Shaping a nanobody against bacterial adenosylmethionine decarboxylase

The starting design is a 120-residue nanobody whose three CDR loops rest against helices and neighbouring loops of a bacterial adenosylmethionine decarboxylase. All structures and binding effects described here are inferred by computation, not observed in experiments.

Target sequence: MREKCRVETRRRQVVVRHLAAKLMGCPPTLLNDPDAVSSVLDRVTEVVQMTFLERVSHRFSPQGVSVVYLLAESHIAVHTWPECGMVDIEIVTCNPESDVMAGLQEAMRLFSASECDHRVWVFTHDY

Starting nanobody: QVQLQESGGGLVQAGGSLRLSCAASGSSNGFYIMGWYRQAPGKQRELVAHSFLNGRIYYADSVKGRFTISRDNAKNTVYLQMNSLKPEDTAVYYCNAVLFSGSSGFTDYWGQGTQVTVSS

Residues are numbered sequentially along each chain, not by an antibody scheme, and mutations always belong to the nanobody. In CDR1, Tyr32 hydrogen-bonds to the backbone of target Leu110. In CDR2, His50 and Phe52 lie against target Arg109 and Ser112 respectively, while Arg56 reaches the target loop around Gly25. In CDR3, Phe100 and Phe106 meet helical surface, and Asp108 pairs with target Arg43 and Arg109. Each round is compared with the parent sequence, the best design so far.

Round 1. Tyr32 bonds to target Leu110, Phe100 touches target Ala36, and Phe106 covers target Ser39, Val40, Arg43 and Leu110. What does Y32K+F100L+F106G do?

Result: The variant is expected to be a far weaker binder, and no reliable pose emerges. Losing the broad Phe106 ring is a plausible cause, but the three mutations cannot be separated.

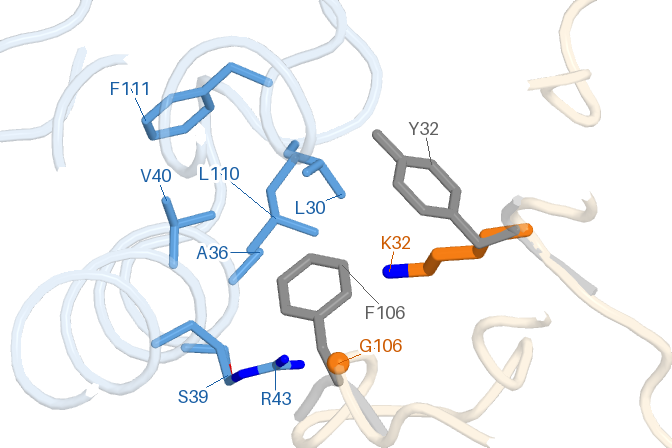
F106G and Y32K overlaid on the parent's pose near target Val40, Arg43 and Leu110, with old side chains gray, new ones orange and target residues blue. Throughout, dashed lines are the polar contacts of just the one model drawn; the description keeps to bonds found in a majority of the models.

Round 2. Arg56 hydrogen-bonds to target Gly25 and Ser112 and leans on target Pro27 and Ser112. How does R56N compare?

Result: The modelled interface holds about level, and the parent sequence stays. Asn56 only grazes target Pro27, suggesting that the arginine's contacts contribute little on balance.

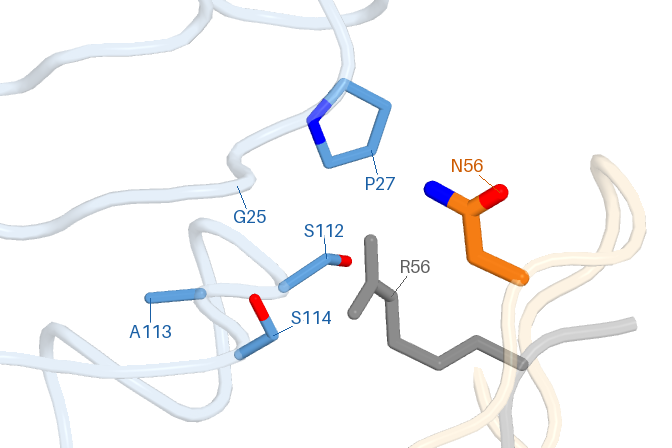
R56N beside target Gly25, Pro27 and Ser112.

Round 3. Tyr32 and Arg56 bond to the target's backbone, and Asp108 forms salt bridges with target Arg43 and Arg109. What follows from Y32S+R56G+D108N?

Result: The modelled interface deteriorates sharply, leaving no trustworthy pose. Since Arg56 appears replaceable, suspicion falls partly on the lost charge at 108, though no mutation is isolated.

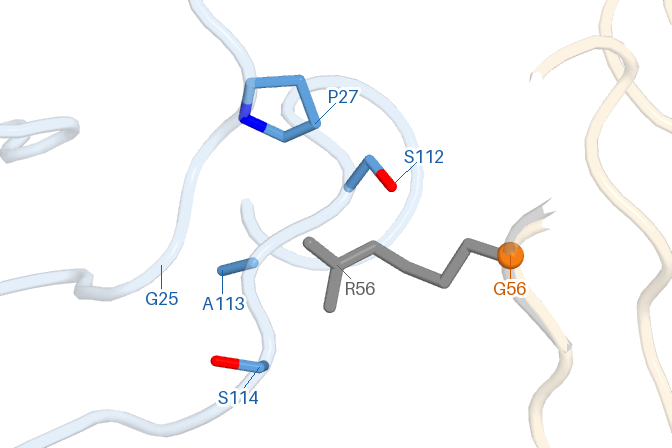
R56G overlaid on the parent's pose near target Gly25, Pro27 and Ser112.

Round 4. Asn29 in CDR1 has no lasting contact, Arg56 bonds to target Gly25 and Ser112, and Phe100 touches target Ala36. What about N29S+R56N+F100Y?

Result: This design is expected to be a stronger binder and becomes the parent sequence. Tyr100 rests on target Leu30 and Ala36 and hydrogen-bonds to the latter's backbone, while Phe106 also reaches Leu30. Ser29 makes no lasting contact and Asn56 only light ones. Fuller coverage of the nonpolar Leu30 may explain the gain, but F100Y is not tested alone.

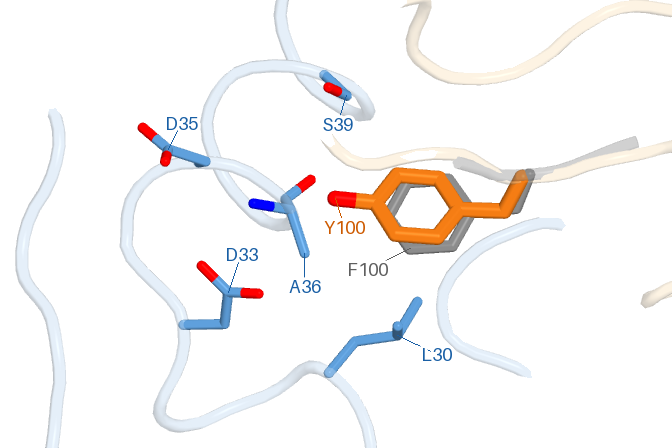
F100Y near target Leu30, Ala36 and Ser39.

Round 5. Tyr32 now lies against target Leu30 and Leu110 and hydrogen-bonds to target Leu110 and Ser112. What happens with Y32N?

Result: Predicted binding is essentially unchanged, and the mutation is not kept. Asn32 has no steady partner, but the binder's Ile33 meets target Leu110, and Asn56 bonds to the backbone of target Gly25 and Ser112. These contacts may compensate for the missing ring.

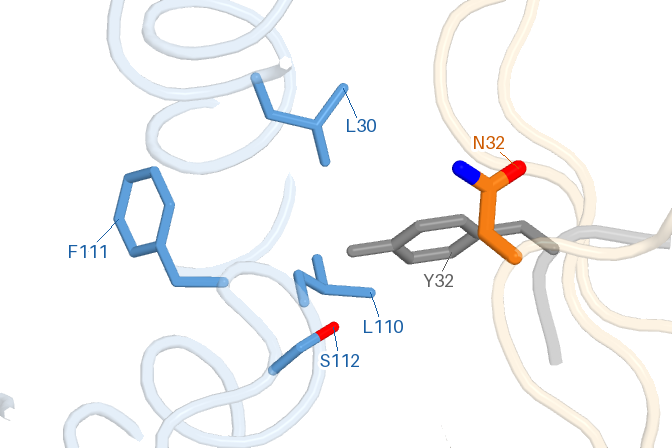
Y32N near target Leu30, Leu110 and Ser112.

Round 6. Ile33 sits against target Arg109, while Gly102 in CDR3 has no regular partner. How does I33V+G102R fare?

Result: The modelled interface improves, and both mutations enter the parent sequence. Val33 still touches target Arg109, and Arg102 forms a salt bridge with target Asp33. Asn56 gains backbone bonds to target Gly25 and Ser112, and Tyr58 meets target Met108, although Tyr100 loses its hydrogen bond. The new charge pair is a reasonable explanation, but either mutation could contribute.

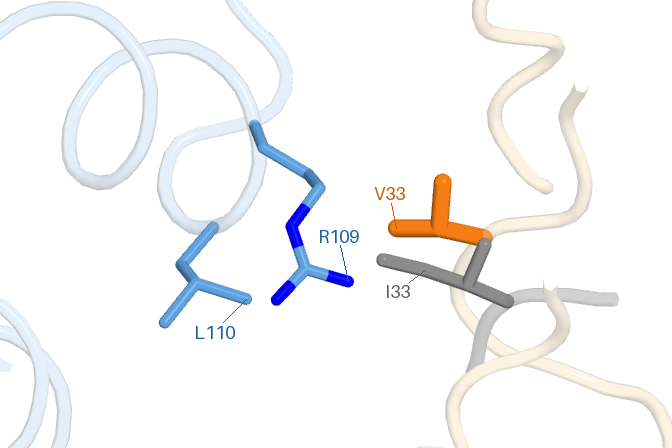
I33V beside target Arg109 and Leu110.

Round 7. Tyr58 in CDR2 rests on target Met108. What is the effect of Y58R?

Result: A weaker binder is expected, so Tyr58 stays. Arg58 hydrogen-bonds to target Gln105 instead, and the binder's Asn96 loses a bond to target Arg109. An aromatic ring probably suits the nonpolar methionine better than a charged chain does.

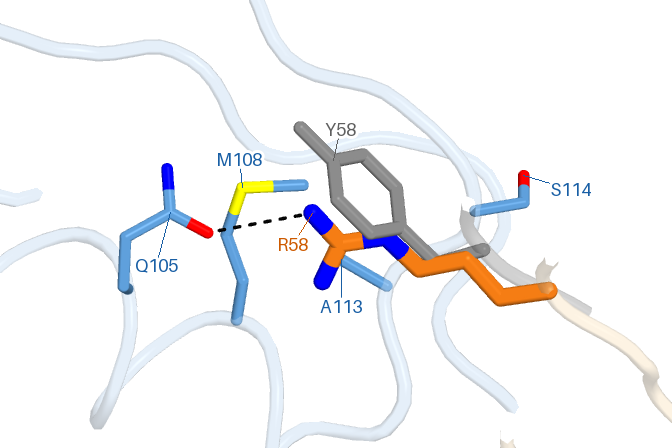
Y58R near target Gln105 and Met108.

Round 8. Tyr58 and Tyr100 cover target Met108 and Leu30, respectively. What does Y58I+Y100H bring?

Result: The modelled interface deteriorates greatly, with no dependable pose. Both replacements are smaller and may cover these nonpolar residues poorly, though either could be responsible.

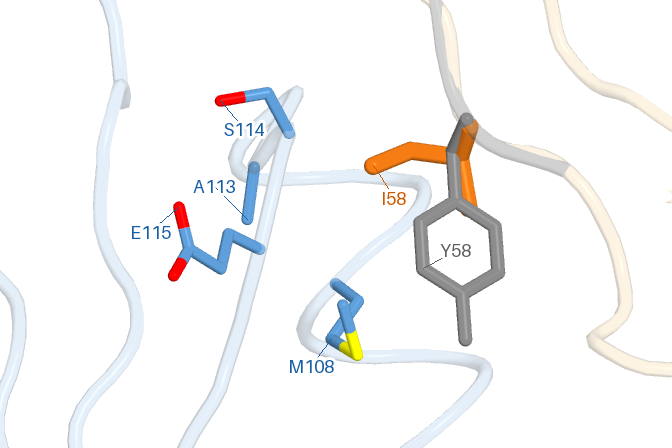
Y58I overlaid on the parent's pose near target Met108 and Ser114.

Round 9. Asn56 bonds to the backbone of target Gly25 and Ser112, Leu99 in CDR3 has no stable contact, and Asp108 pairs with target Arg43 and Arg109. What comes of N56K+L99Y+D108E?

Result: Expected binding is much weaker, and the pose is unresolved. Glutamate keeps the negative charge, so charge at 108 does not alone secure the complex. Its extra length, or either accompanying mutation, may disturb the fit.

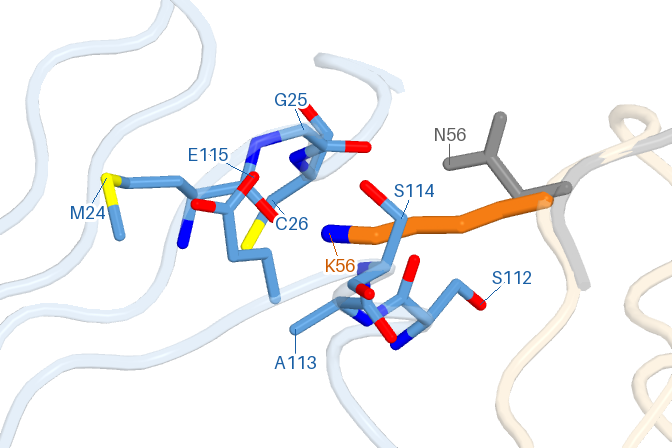
N56K overlaid on the parent's pose near target Gly25 and Ser112.

Round 10. Tyr32 touches target Leu30 and Leu110 and bonds to target Leu110 and Ser112. Where does Y32H lead?

Result: The variant is expected to be a stronger binder, and His32 joins the parent sequence. It retains the Leu30 contact and the bond to the Leu110 backbone. A compact polar ring may fit better than tyrosine while keeping contacts that asparagine gives up, but the contacts alone do not explain the gain.

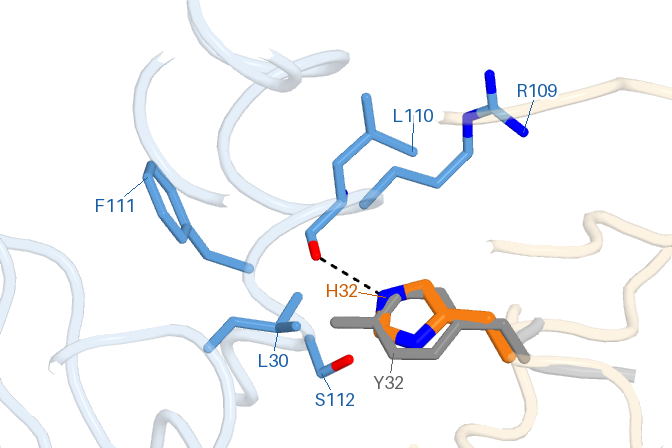
Y32H near target Leu30, Leu110 and Ser112.

Round 11. Tyr58 contacts target Met108, and Asp108 bridges target Arg43 and Arg109. How does Y58L+D108Y compare?

Result: The modelled interface deteriorates substantially, and the pair is dropped. Leu58 touches target Met108 and Ser114. Tyr108 lies against target Arg43, Glu106 and Arg109, hydrogen-bonding to the first two, but the salt bridges vanish, as does the bond from the Phe106 backbone to Arg43. Neutral contacts probably cannot replace the charge pairing, although Y58L may share the cost.

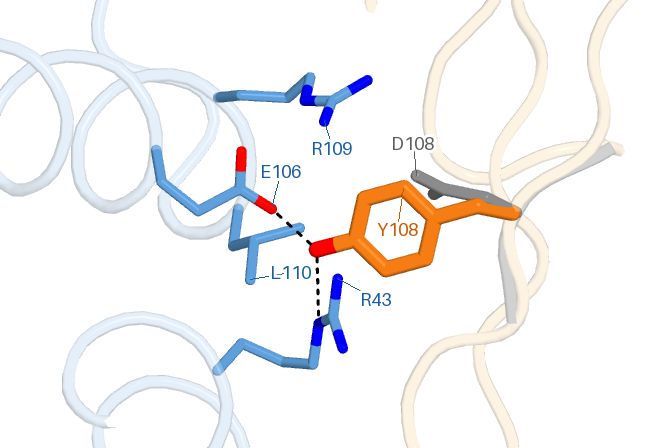
D108Y among target Arg43, Glu106 and Arg109.

Round 12. Phe52 lies on target Arg109 and Ser112, while Phe106 spans target Leu30, Ser39, Val40, Arg43 and Leu110. What does F52M+F106Y do?

Result: A much weaker binder is expected. Met52 reaches only Ser112, and Tyr106 no longer presses against Leu30 or the Arg43 side chain. His32 also leaves target Leu30 and Tyr58 leaves target Met108, though Tyr100 regains its hydrogen bond. A hydroxyl may be awkward in this largely nonpolar patch, but losing the Phe52 ring could matter as much.

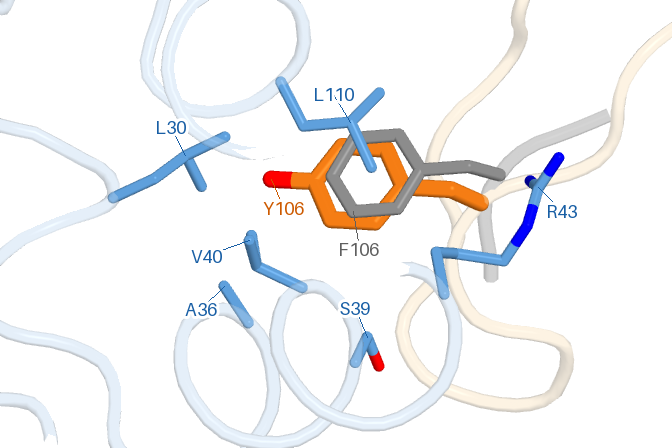
F106Y near target Leu30, Val40, Arg43 and Leu110.

Round 13. Val33 touches target Arg109. What happens when V33I restores the original residue?

Result: The modelled interface deteriorates, so valine stays. Ile33 still meets Arg109 and Tyr100 recovers its bond to target Ala36, but Tyr58 loses target Met108 and Asn96 loses its bond to Arg109. The extra carbon may nudge neighbouring contacts apart. This single mutation suggests that valine contributes to the gain in round 6.

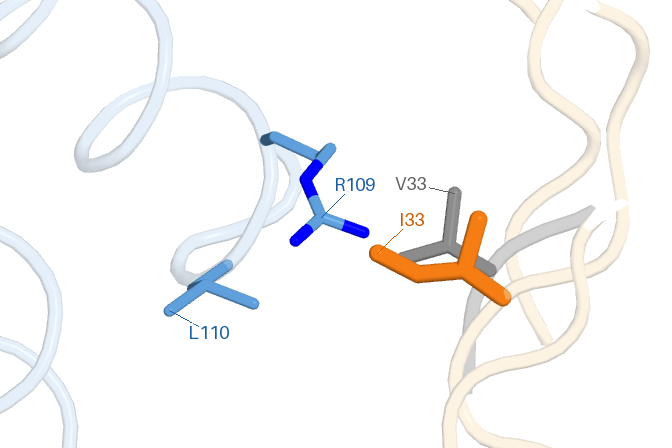
V33I beside target Arg109 and Leu110.

Round 14. Val33 meets target Arg109, Tyr100 covers target Leu30 and Ala36, and Gly105 in CDR3 brushes target Ser39. What follows from V33P+Y100M+G105M?

Result: Predicted binding falls steeply, and no credible pose remains. Proline could distort the backbone, and the methionines remove a ring and a flexible glycine, but their separate effects are unknown.

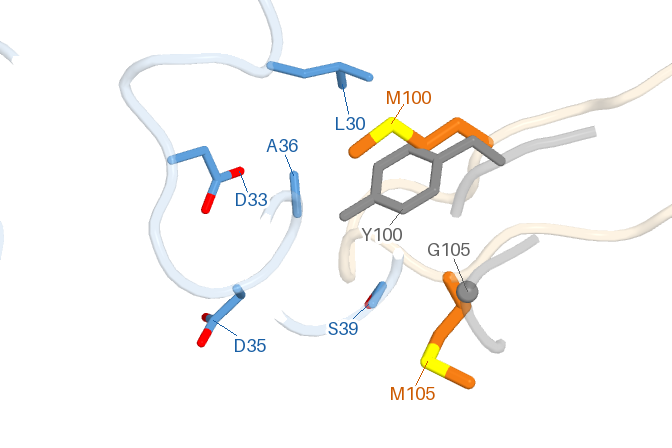
Y100M and G105M near target Leu30, Ala36 and Ser39.

Round 15. Tyr100 and Phe106 share target Leu30 and cover the helix from target Ala36 to Arg43. How does Y100I+F106S fare?

Result: The variant is expected to be a far weaker binder, without a settled pose. Removing both rings probably leaves too little to cover this surface.

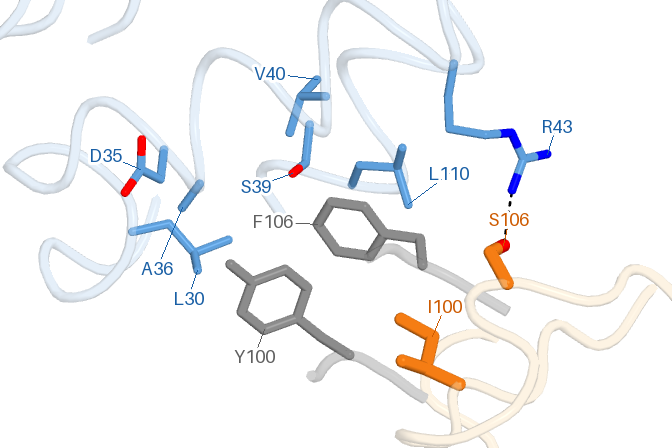
F106S and Y100I overlaid on the parent's pose near target Leu30, Ala36, Val40 and Leu110.

The best design is the one from round 10, carrying N29S+Y32H+I33V+R56N+F100Y+G102R. It is expected to be a far stronger binder than the starting nanobody, and its interface is predicted with confidence.

Final nanobody: QVQLQESGGGLVQAGGSLRLSCAASGSSSGFHVMGWYRQAPGKQRELVAHSFLNGNIYYADSVKGRFTISRDNAKNTVYLQMNSLKPEDTAVYYCNAVLYSRSSGFTDYWGQGTQVTVSS

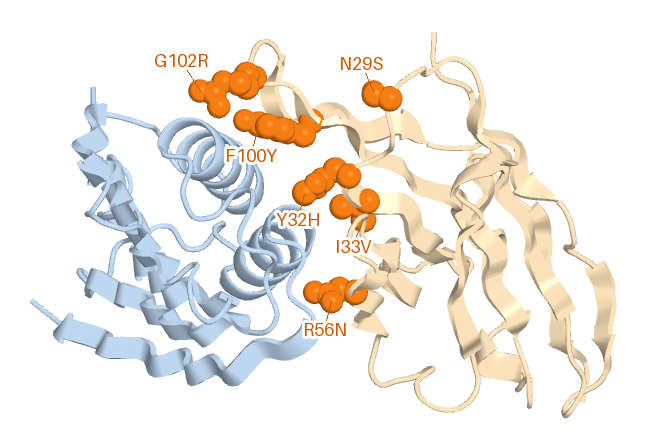
The final complex, with the target pale blue, the nanobody pale orange and side chains that differ from the start as orange spheres.

The predictions favor a binder that covers the target's nonpolar patch and matches the charges beside it. Tyr100 and Phe106 supply rings over target Leu30, Ala36, Val40 and Leu110. Asp108 offers a short acid to target Arg43 and Arg109, while Arg102 pairs with target Asp33 and Asp35. His50, Phe52 and Asn96 also engage target Arg109. Support for these choices comes from modelled contacts and combined mutations.

Single mutations give firmer guidance: a small polar ring at binder position 32, valine over isoleucine at 33, and tyrosine over arginine at 58, facing target Met108. Position 56 accepts either asparagine or arginine. The predictions discourage removing the rings at 52, 100 or 106, adding a hydroxyl at 106, and neutralizing or lengthening Asp108, although each of these is seen only alongside other mutations.